Engineer: The target is DNA topoisomerase 2-binding protein 1: GPLGSEAQSEKEEAPKPLHKVVVCVSKKLSKKQSELNGIAASLGADYRWSFDETVTHFIYQGRPNDTNREYKSVKERGVHIVSEHWLLDCAQECKHLPESLYPHTYNPK

The starting antibody Fv is: VH: QVQLQESGPGLVKPSETLSLTCSISGVSSNIQMMSWIRQSPGKGLEWIGYILYSGDTNYNPSLKSRLTISVDTSKNQFSLKITSVTAADTAVYYCASESYEYPLSLDYWGQGTPVTVSS VL: EIVLTQSPATLSVSPGGRASLSCRASQSIGNQLSWYQQKPGQAPRLVIYGASNRATDISPRFSGSRSGTDFNLTISRMQSGDFAVYFCQQMLNVPFTFGQGTKLEIK

The predicted pose of the binder on its target:
């Protein structure tokens, strides 16, 4: 997919859309992890390959009342749990979109 | 400051298993992912695969059927095994990783260890 | 798989001259491209990350740029320590791939 924004010349003056965000991609999305980390980094976020206490946004796709152990463990931590589509749409819009619009059950139609 | 060091036999017979270790010294809490990379005179740099401290791996499809990468977190050691080696596996082998400063790039490299596959 | 094609394979430049090395990606990778310098007998050393950002302690004579899927590394006022092989790399998609390298040699 295209990462068409020209970020390199303006980054010192304005904060990028996801500055201060730290993403971690769920193991369920492991095949997309490097790509999603790259998208996050292009928007000014940091990322972690494995979940830790610095993570602010966990990228996950799942079911209502999901029983997945990773999901349940992260949910107890109180961080944002968002669909990968939050990150994709943030990149498309070049904006920090509201997390509440992209729950872990998000279904893009 | 992080230092990486590869070790293992420099000579391996055809059809046998190449086995290498990467040891980390210094502040290891900043390393979350370790890549193995090899370099041959004719093929340049080839990424072999990576492993996370969790044990999760991603392998280059060209090598996946012969490849095992593992981690021993108690020793801060990563291992590479390639089975059924041929002369095409002759290369200098590196372990390498990110620092937090330079996303999606490899700032930490071991010195490299040459491996020759020969009868 | 993302193929990175470097050109030229070998570039001869006089000391004090200017070198321009090209890396073309087979599909869009945004700014997620790194450049490495490798001298004989040594591991690669990171020079540029994120297409245009110099790693720590890299001389401002090194400059990276991007136009679409075309990336360039420019070295001004070539010094003896700059003659080496240079590789580009992407870590956006598995398998992570390197270009074939450009050997920068003294004319």
């Amino acid at each position: 997919g295209p990462l068409g924004s020209e970020a390199q010349s303006e980054k010192e003056e304005a904060p990028k859309p996801l500055h201060k965000v730290v993403v971690c991609v769920s193991k369920k999305l492991s095949k997309k992890q490097s790509e999603l980390n790259g998208i996050a980094a292009s928007l000014g976020a940091d990322y972690r390959w494995s979940f830790d206490e610095t993570v602010t946004h966990f990228i996950y796709q799942g079911r209502p009342n999901d029983t997945n152990r990773e999901y349940k463990s992260v949910k107890e931590r109180g961080v944002h749990i968002v669909s990968e589509h939050w990150l994709l749409d943030c990149a498309q819009e070049c904006k920090h979109l509201p997390e509440s619009l992209y729950p872990h059950t998000y279904n893009p139609k | 400051q992080v230092q990486l060091q590869e070790s293992g036999p420099g000579l391996v017979k055809p059809s046998e298993t190449l086995s290498l270790t990467c040891s980390i010294s210094g502040v290891s809490s900043n390393i979350q992912m370790m890549s193995w990379i090899r370099q041959s005179p004719g093929k340049g740099l080839e990424w072999i695969g990576y492993i996370l401290y969790s044990g999760d791996t991603n392998y280059n499809p060209s090598l996946k059927s012969r490849l095992t990468i593992s981690v021993d977190t108690s020793k801060n050691q990563f291992s590479l095994k390639i089975t059924s080696v041929t002369a095409a596996d002759t290369a200098v082998y590196y372990c390498a990783s990110e620092s937090y400063e330079y996303p999606l790039s490899l700032d930490y490299w071991g010195q490299g260890t040459p491996v020759t596959v020969s009868s | 798989e993302i193929v990175l094609t470097q050109s030229p394979a070998t570039l001869s430049v006089s000391p004090g001259g200017r070198a321009s090395l090209s890396c073309r990606a087979s599909q869009s990778i945004g700014n997620q491209l790194s450049w490495y310098q490798q001298k004989p007998g040594q591991a690669p050393r990171l020079v540029i990350y994120g297409a245009s950002n110099r790693a720590t302690d890299i001389s401002p004579r090194f400059s990276g740029s991007r136009s679409g899927t075309d990336f360039n590394l420019t070295i001004s006022r070539m010094q003896s320590g700059d003659f080496a092989v240079y590789f580009c790399q992407q870590m956006l998609n598995v398998p992570f791939t390197f270009g074939q390298g450009t050997k920068l040699e003294i004319k």

Analyst: All structures and binding changes here are computed predictions, not measurements.

Engineer: Numbering sequentially along each chain, with H: and L: for the binder's heavy and light chains, would ordering D to G at position H:56 plus S to T at position L:28 give me a better binder?

Analyst: No, a worse one is predicted. H:D56 grazes target K27, whereas glycine has no lasting contact, and the pose shifts. L:28 has no steady partner before or after. Removing an acid near a lysine may be the cost, but the two swaps aren't separated.

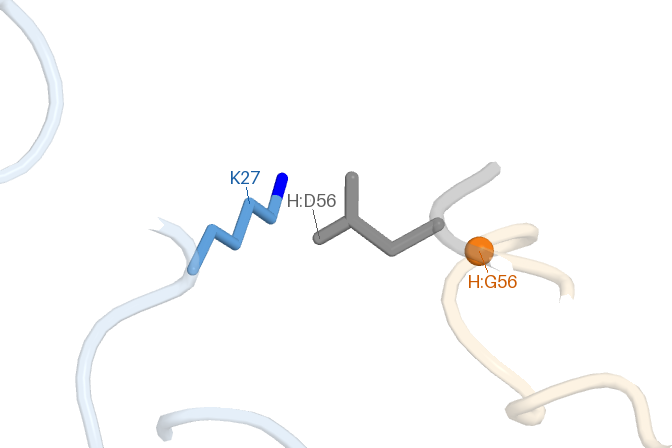
D to G at position H:56 near target K27, with the old side chain gray, the new one orange and target residues blue. Only one of the repeated predictions is pictured each time, with dashes for its possible hydrogen bonds; the text follows the consensus of the predictions, so the two can differ.

Engineer: What's the likely effect of M to V at position H:33?

Analyst: Likely a large loss in binding. H:M33 rests against target W49, and the valine variant can't be placed reliably. A shorter, beta-branched side chain may fail to reach the tryptophan ring.

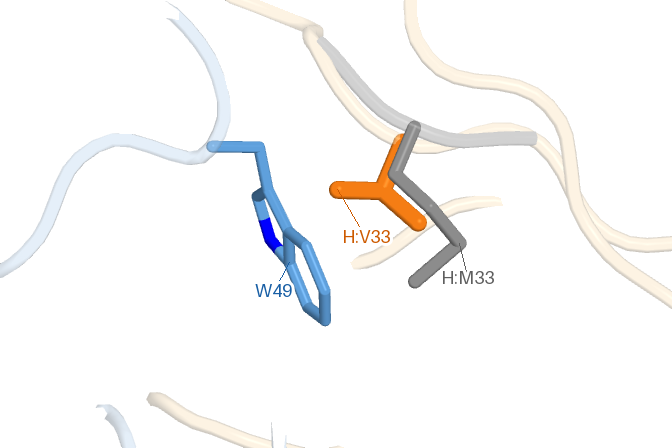
M to V at position H:33, laid onto the earlier pose, with target W49.

Engineer: Does Y to A at position H:50 reduce affinity?

Analyst: Yes, predicted affinity decreases. The tyrosine lies against target W49, and alanine loses that contact, probably leaving a gap where the ring was. H:Q32 gains a hydrogen bond to the backbone of target Y47, which doesn't make up the difference.

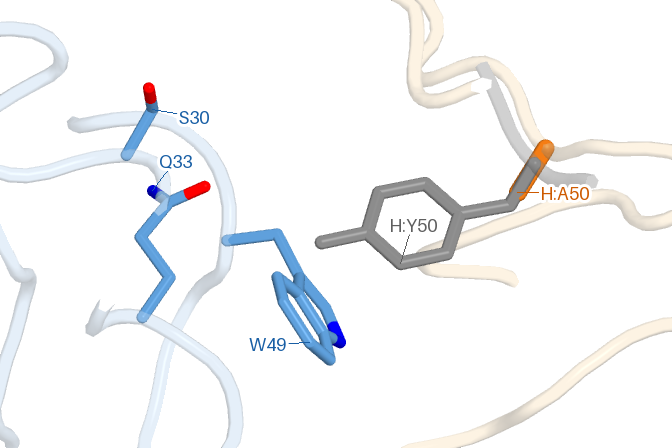
Y to A at position H:50, with target S30, Q33 and W49.

Engineer: Tell me if Q to E at position H:32 compromises binding.

Analyst: Yes, modelled binding is badly compromised. H:Q32 sits against target R48 and W49 and hydrogen-bonds to the W49 backbone. With glutamate, no dependable pose emerges. An acid looks attractive beside arginine, but it lacks the amide's hydrogen-bond donor and is costlier to bury, either of which could matter here.

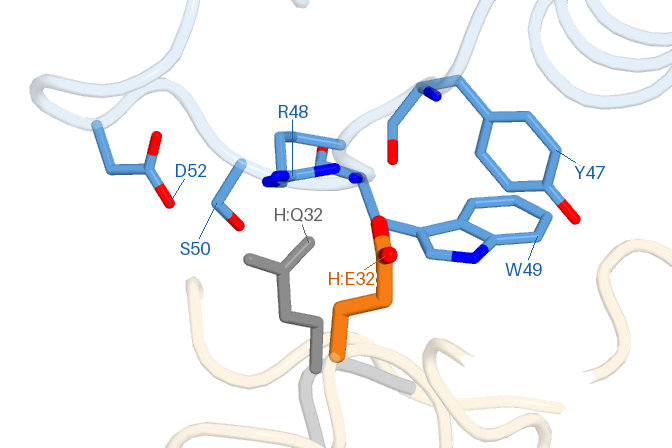
Q to E at position H:32, laid onto the earlier pose, with target Y47, R48, W49, S50 and D52.

Engineer: Explain what E to A at position H:98 does to binding.

Analyst: It is predicted to impair binding severely. H:E98, in CDR-H3, both touches and hydrogen-bonds to target Y47 and W49. The variant's placement is uncertain, plausibly because a methyl group can't accept hydrogen bonds from either residue.

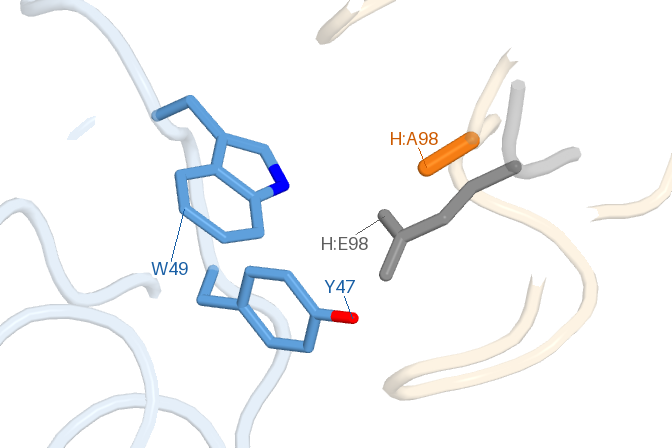
E to A at position H:98, with target Y47 and W49.

Engineer: Tighter or looser binding after Q to Y at position H:32?

Analyst: Much looser, by prediction. Glutamine's fit against target R48 and W49 gives way to an unsettled pose. Since both a similarly sized acid and a bulky ring fare badly, I infer that the site suits a slim, neutral amide.

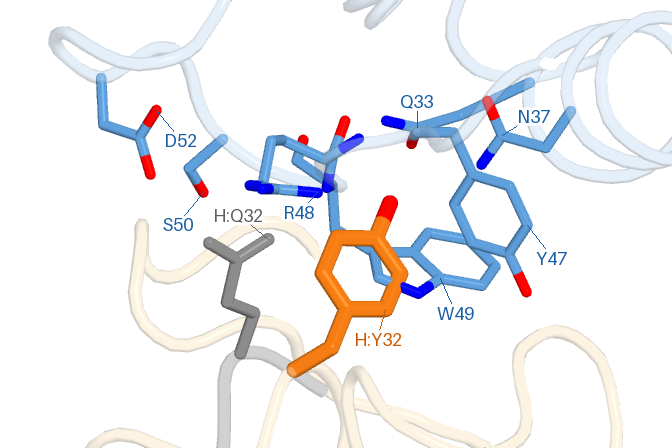
Q to Y at position H:32, laid onto the earlier pose, with target Q33, N37, Y47, R48, W49, S50 and D52.

Engineer: Would ordering P to G at position H:103 give me a better binder than I have now?

Analyst: No, expect a worse binder. This CDR-H3 proline nestles against target A41 and Y47. Glycine instead makes a backbone hydrogen bond to Y47, and L:Q32 gains contact with target G38. The proline's nonpolar surface, and perhaps its stiffening of the loop, seem to be worth more.

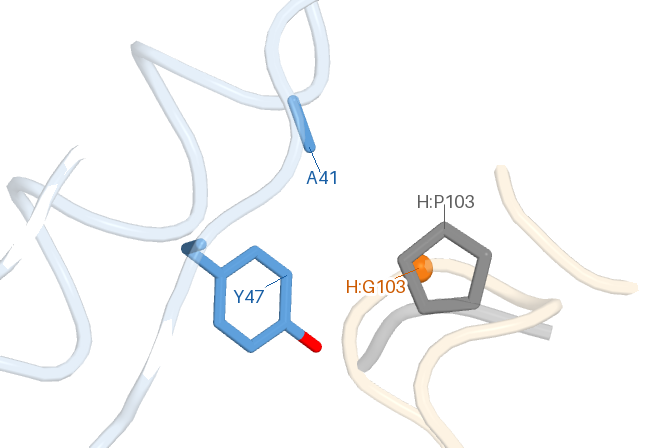
P to G at position H:103, with target A41 and Y47.

Engineer: What's the likely effect of Q to Y at position H:32 together with Q to V at position L:32?

Analyst: Likely a large loss in binding. In the current lead, H:Q32 engages target R48 and W49, while L:Q32 only brushes target G38. The variant has no trustworthy pose to compare. The tyrosine does similar damage alone, so all I can say of the valine is that it offers no rescue.

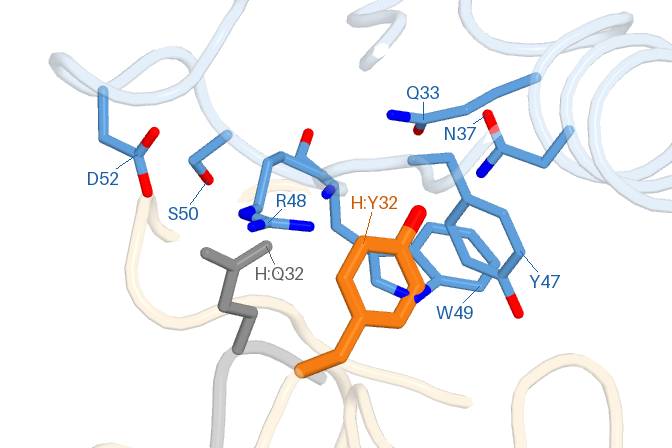
Q to Y at position H:32, overlaid on the earlier pose, with target Q33, N37, Y47, R48, W49, S50 and D52.

Engineer: Does E to P at position H:98, with V to E at position L:94, reduce affinity?

Analyst: Yes, computed affinity falls sharply, and no clear binding arrangement is found. Proline can't reproduce glutamate's hydrogen bonds to target Y47 and W49, and it restricts the backbone. L:V94 has no regular target contact to lose, so I suspect H:98, though the new acid could contribute.

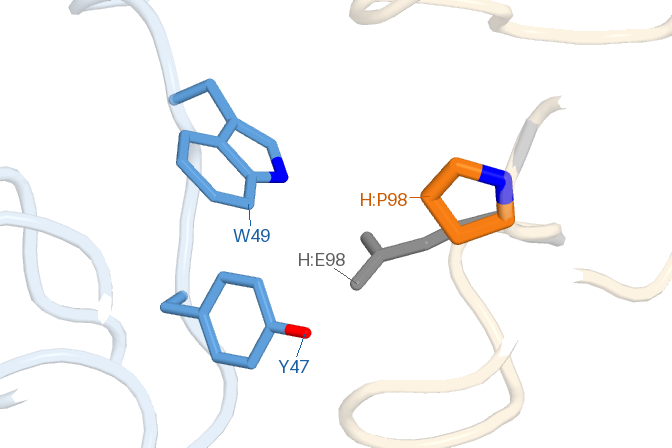
E to P at position H:98, laid onto the earlier pose, with target Y47 and W49.

Engineer: Tell me if E to Y at position H:98 compromises binding.

Analyst: Yes, predicted binding is heavily compromised, and the pose is too uncertain to read new contacts. Tyrosine offers bulk and a hydroxyl, yet joins alanine and proline as a poor substitute. That suggests target Y47 and W49 favor a compact carboxylate able to accept hydrogen bonds from both.

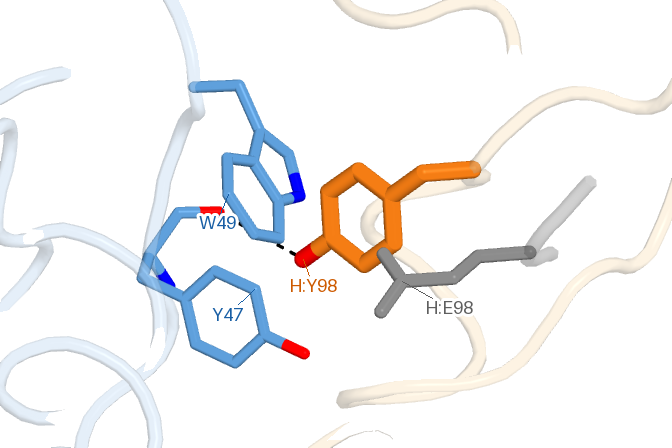
E to Y at position H:98, with target Y47 and W49.

Engineer: Explain what S to I at position L:28 does to binding.

Analyst: It enhances modelled binding, and this variant replaces the starting design as the current lead. Neither side chain at this CDR-L1 position keeps contact with the target. Elsewhere, H:Y50 gains a hydrogen bond to target Q33. The effect may be indirect, as local contacts don't explain it.

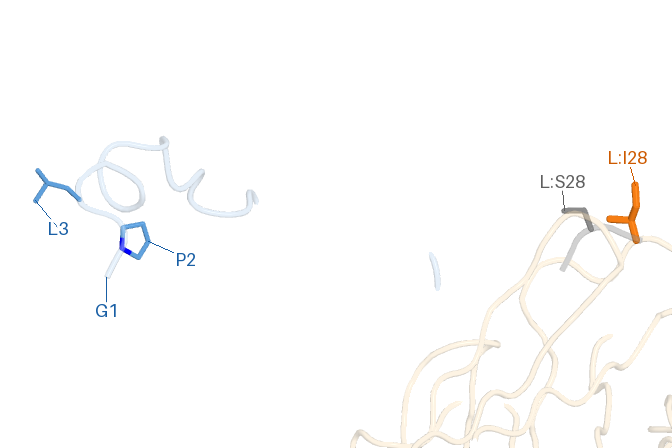
S to I at position L:28, with target G1, P2 and L3.

Engineer: Tighter or looser after M to L at position H:33?

Analyst: Much looser in the prediction. Leucine lies against target W49 as methionine does. The hydrogen bond from H:Y50 to target Q33 disappears, while the L:L92 backbone gains one to target S34. Branching might disturb the neighbors, but these changes don't readily explain so large a drop.

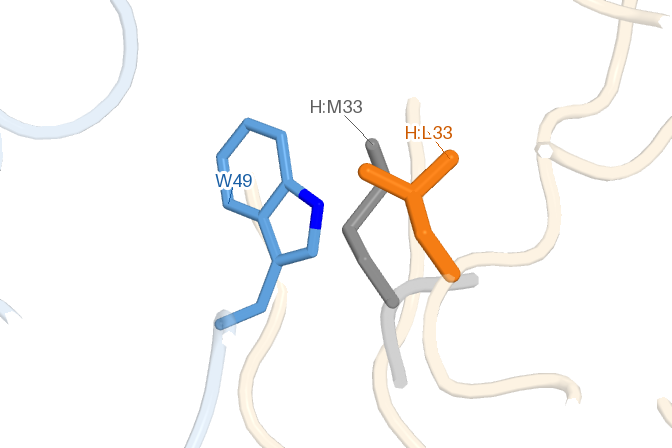
M to L at position H:33, with target W49.

Engineer: Would ordering L to F at position L:92 give me a better binder?

Analyst: Yes, a better binder is predicted, and it becomes the current lead. In CDR-L3, both residues press against target E35 and share a backbone-to-backbone hydrogen bond with it. The ring may offer a broader surface to the glutamate's carbon chain, although the unchanged contacts can't confirm that.

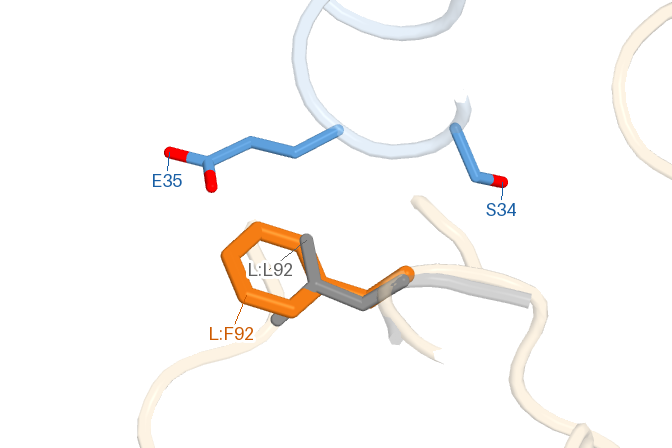
L to F at position L:92, with target S34 and E35.

Engineer: What's the likely effect of F to R at position L:92 plus N to K at position L:93?

Analyst: Likely a large loss in binding. The pose moves, and L:92 gives up target E35 for a hydrogen bond to target Y106. L:93 loses its faint contact with target K31, and H:S54 loses a hydrogen bond to target S50. Positive charges near E35 might seem helpful, but neither pairs with it. I can't divide the blame between them.

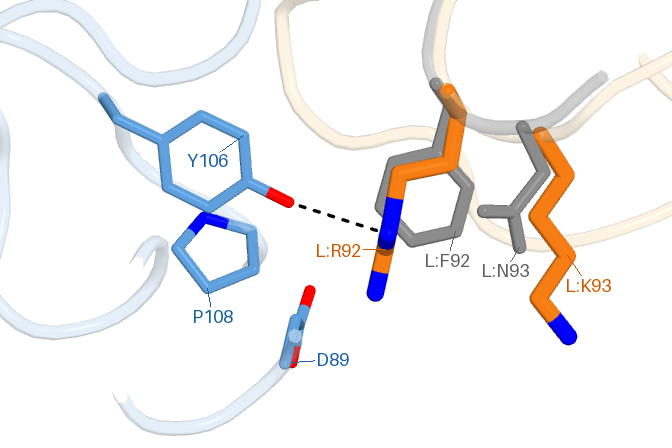
F to R at position L:92 and N to K at position L:93, with the old binder laid onto the new pose beside target D89, Y106 and P108.

Engineer: Does S to D at position H:54, with Y to R at position H:100, reduce affinity?

Analyst: No, predicted affinity increases, and both swaps enter the current lead. The aspartate, in CDR-H2, keeps serine's hydrogen bond to target S50 and adds a salt bridge to target K27. H:Y100 only skims target R48, and arginine puts a like charge near it. The salt bridge is the more plausible benefit, but neither swap appears alone.

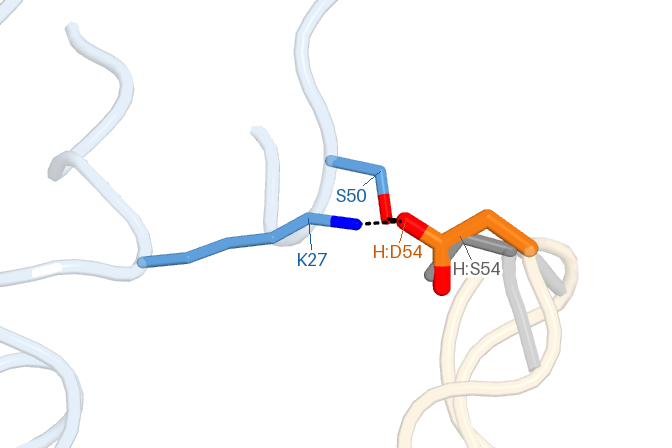
S to D at position H:54, with target K27 and S50.

Engineer: Tell me if Y to S at position H:53 compromises binding.

Analyst: No, computed binding is about the same, and the current lead keeps its tyrosine. That ring has no persistent target contact, and serine just reaches target S50, so neither seems to contribute much.

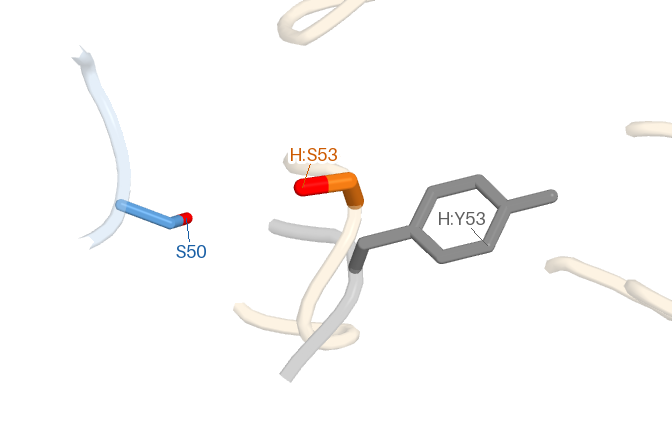
Y to S at position H:53, with target S50.

Engineer: Explain what G to Y at position L:30 plus Q to V at position L:32 does to binding.

Analyst: The pair is predicted to impair binding. Tyrosine reaches target I39 and S42, where glycine has no stable contact. Valine still touches target G38 but lacks the hydrogen bond that L:Q32 now makes to the backbone of target S34. That loss may outweigh the added packing, though either swap could be responsible.

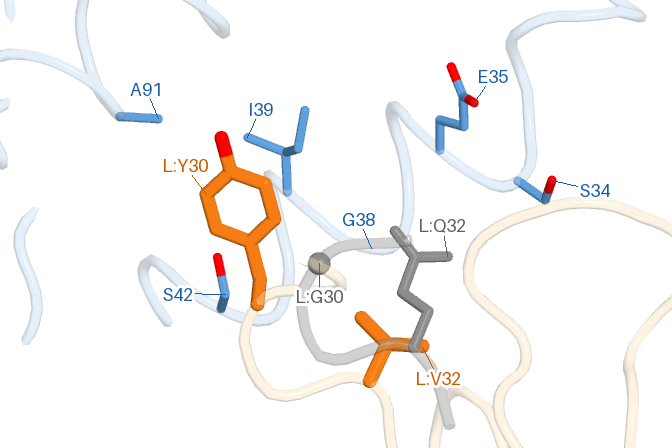
G to Y at position L:30 and Q to V at position L:32, with target S34, E35, G38, I39, S42 and A91.

Engineer: Tighter or looser after M to L at position H:33, this time on the current lead?

Analyst: Neither, really: predicted binding holds, and methionine stays. Leucine again preserves the contact with target W49, although H:Y50 loses its own. The same swap is very costly on the earlier lead, so its effect may depend on the surrounding sequence. The contacts don't reveal why.

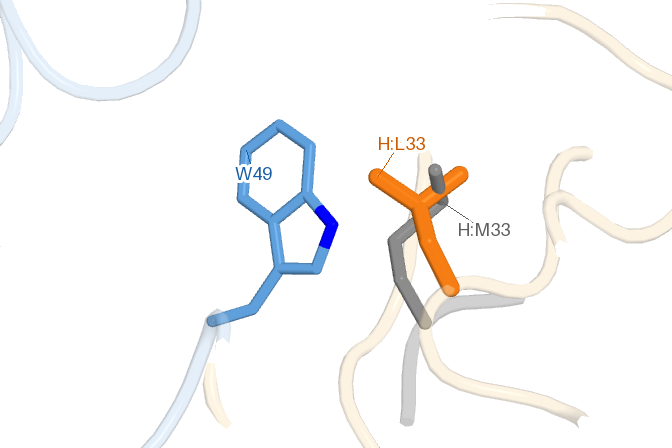
M to L at position H:33, beside target W49.

Engineer: Which design is best overall?

Analyst: The current lead, predicted to bind far better than the start, with a confidently modelled interface. It carries S to I at position L:28, L to F at position L:92, S to D at position H:54 and Y to R at position H:100.

Its sequence is: VH: QVQLQESGPGLVKPSETLSLTCSISGVSSNIQMMSWIRQSPGKGLEWIGYILYDGDTNYNPSLKSRLTISVDTSKNQFSLKITSVTAADTAVYYCASESREYPLSLDYWGQGTPVTVSS VL: EIVLTQSPATLSVSPGGRASLSCRASQIIGNQLSWYQQKPGQAPRLVIYGASNRATDISPRFSGSRSGTDFNLTISRMQSGDFAVYFCQQMFNVPFTFGQGTKLEIK

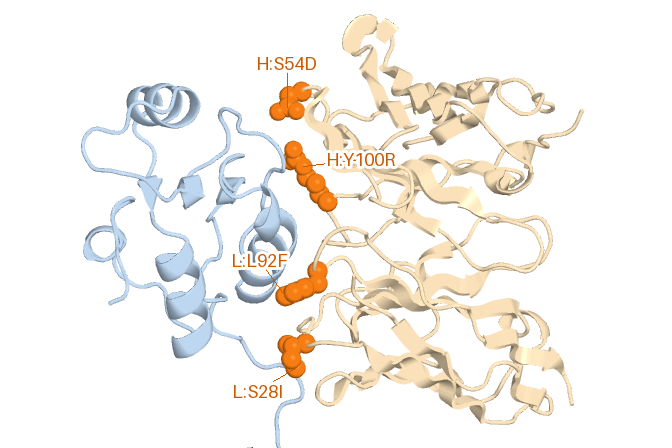
The whole final complex, with the target pale blue, the binder pale orange and side chains that differ from the start as orange spheres.

Engineer: What does this target want from a binder?

Analyst: The predictions favor a close fit around target Y47 and W49, with a carboxylate at H:98 bonding to both and a neutral amide at H:32 bonding to the W49 backbone. H:M33, H:Y50 and H:L52 supply nonpolar surface for the tryptophan, while H:P103 and H:L104 cover the tyrosine. Nearby, acids at H:54 and H:56 pair with target K27.

Along the target helix bearing S34, E35 and G38, they favor an aromatic ring at L:92 and apparently a hydrogen-bonding glutamine at L:32, supported by L:F96 and the L:M91 backbone. Isoleucine at L:28 helps for unclear reasons, and H:R100 may simply be a passenger.

They argue against replacing H:E98 or H:Q32, shrinking H:Y50 or H:P103, and putting positive charges at L:92 and L:93 together. At H:33, flexible methionine is the safest choice, since valine fares badly and leucine is tolerated in only one of the two backgrounds.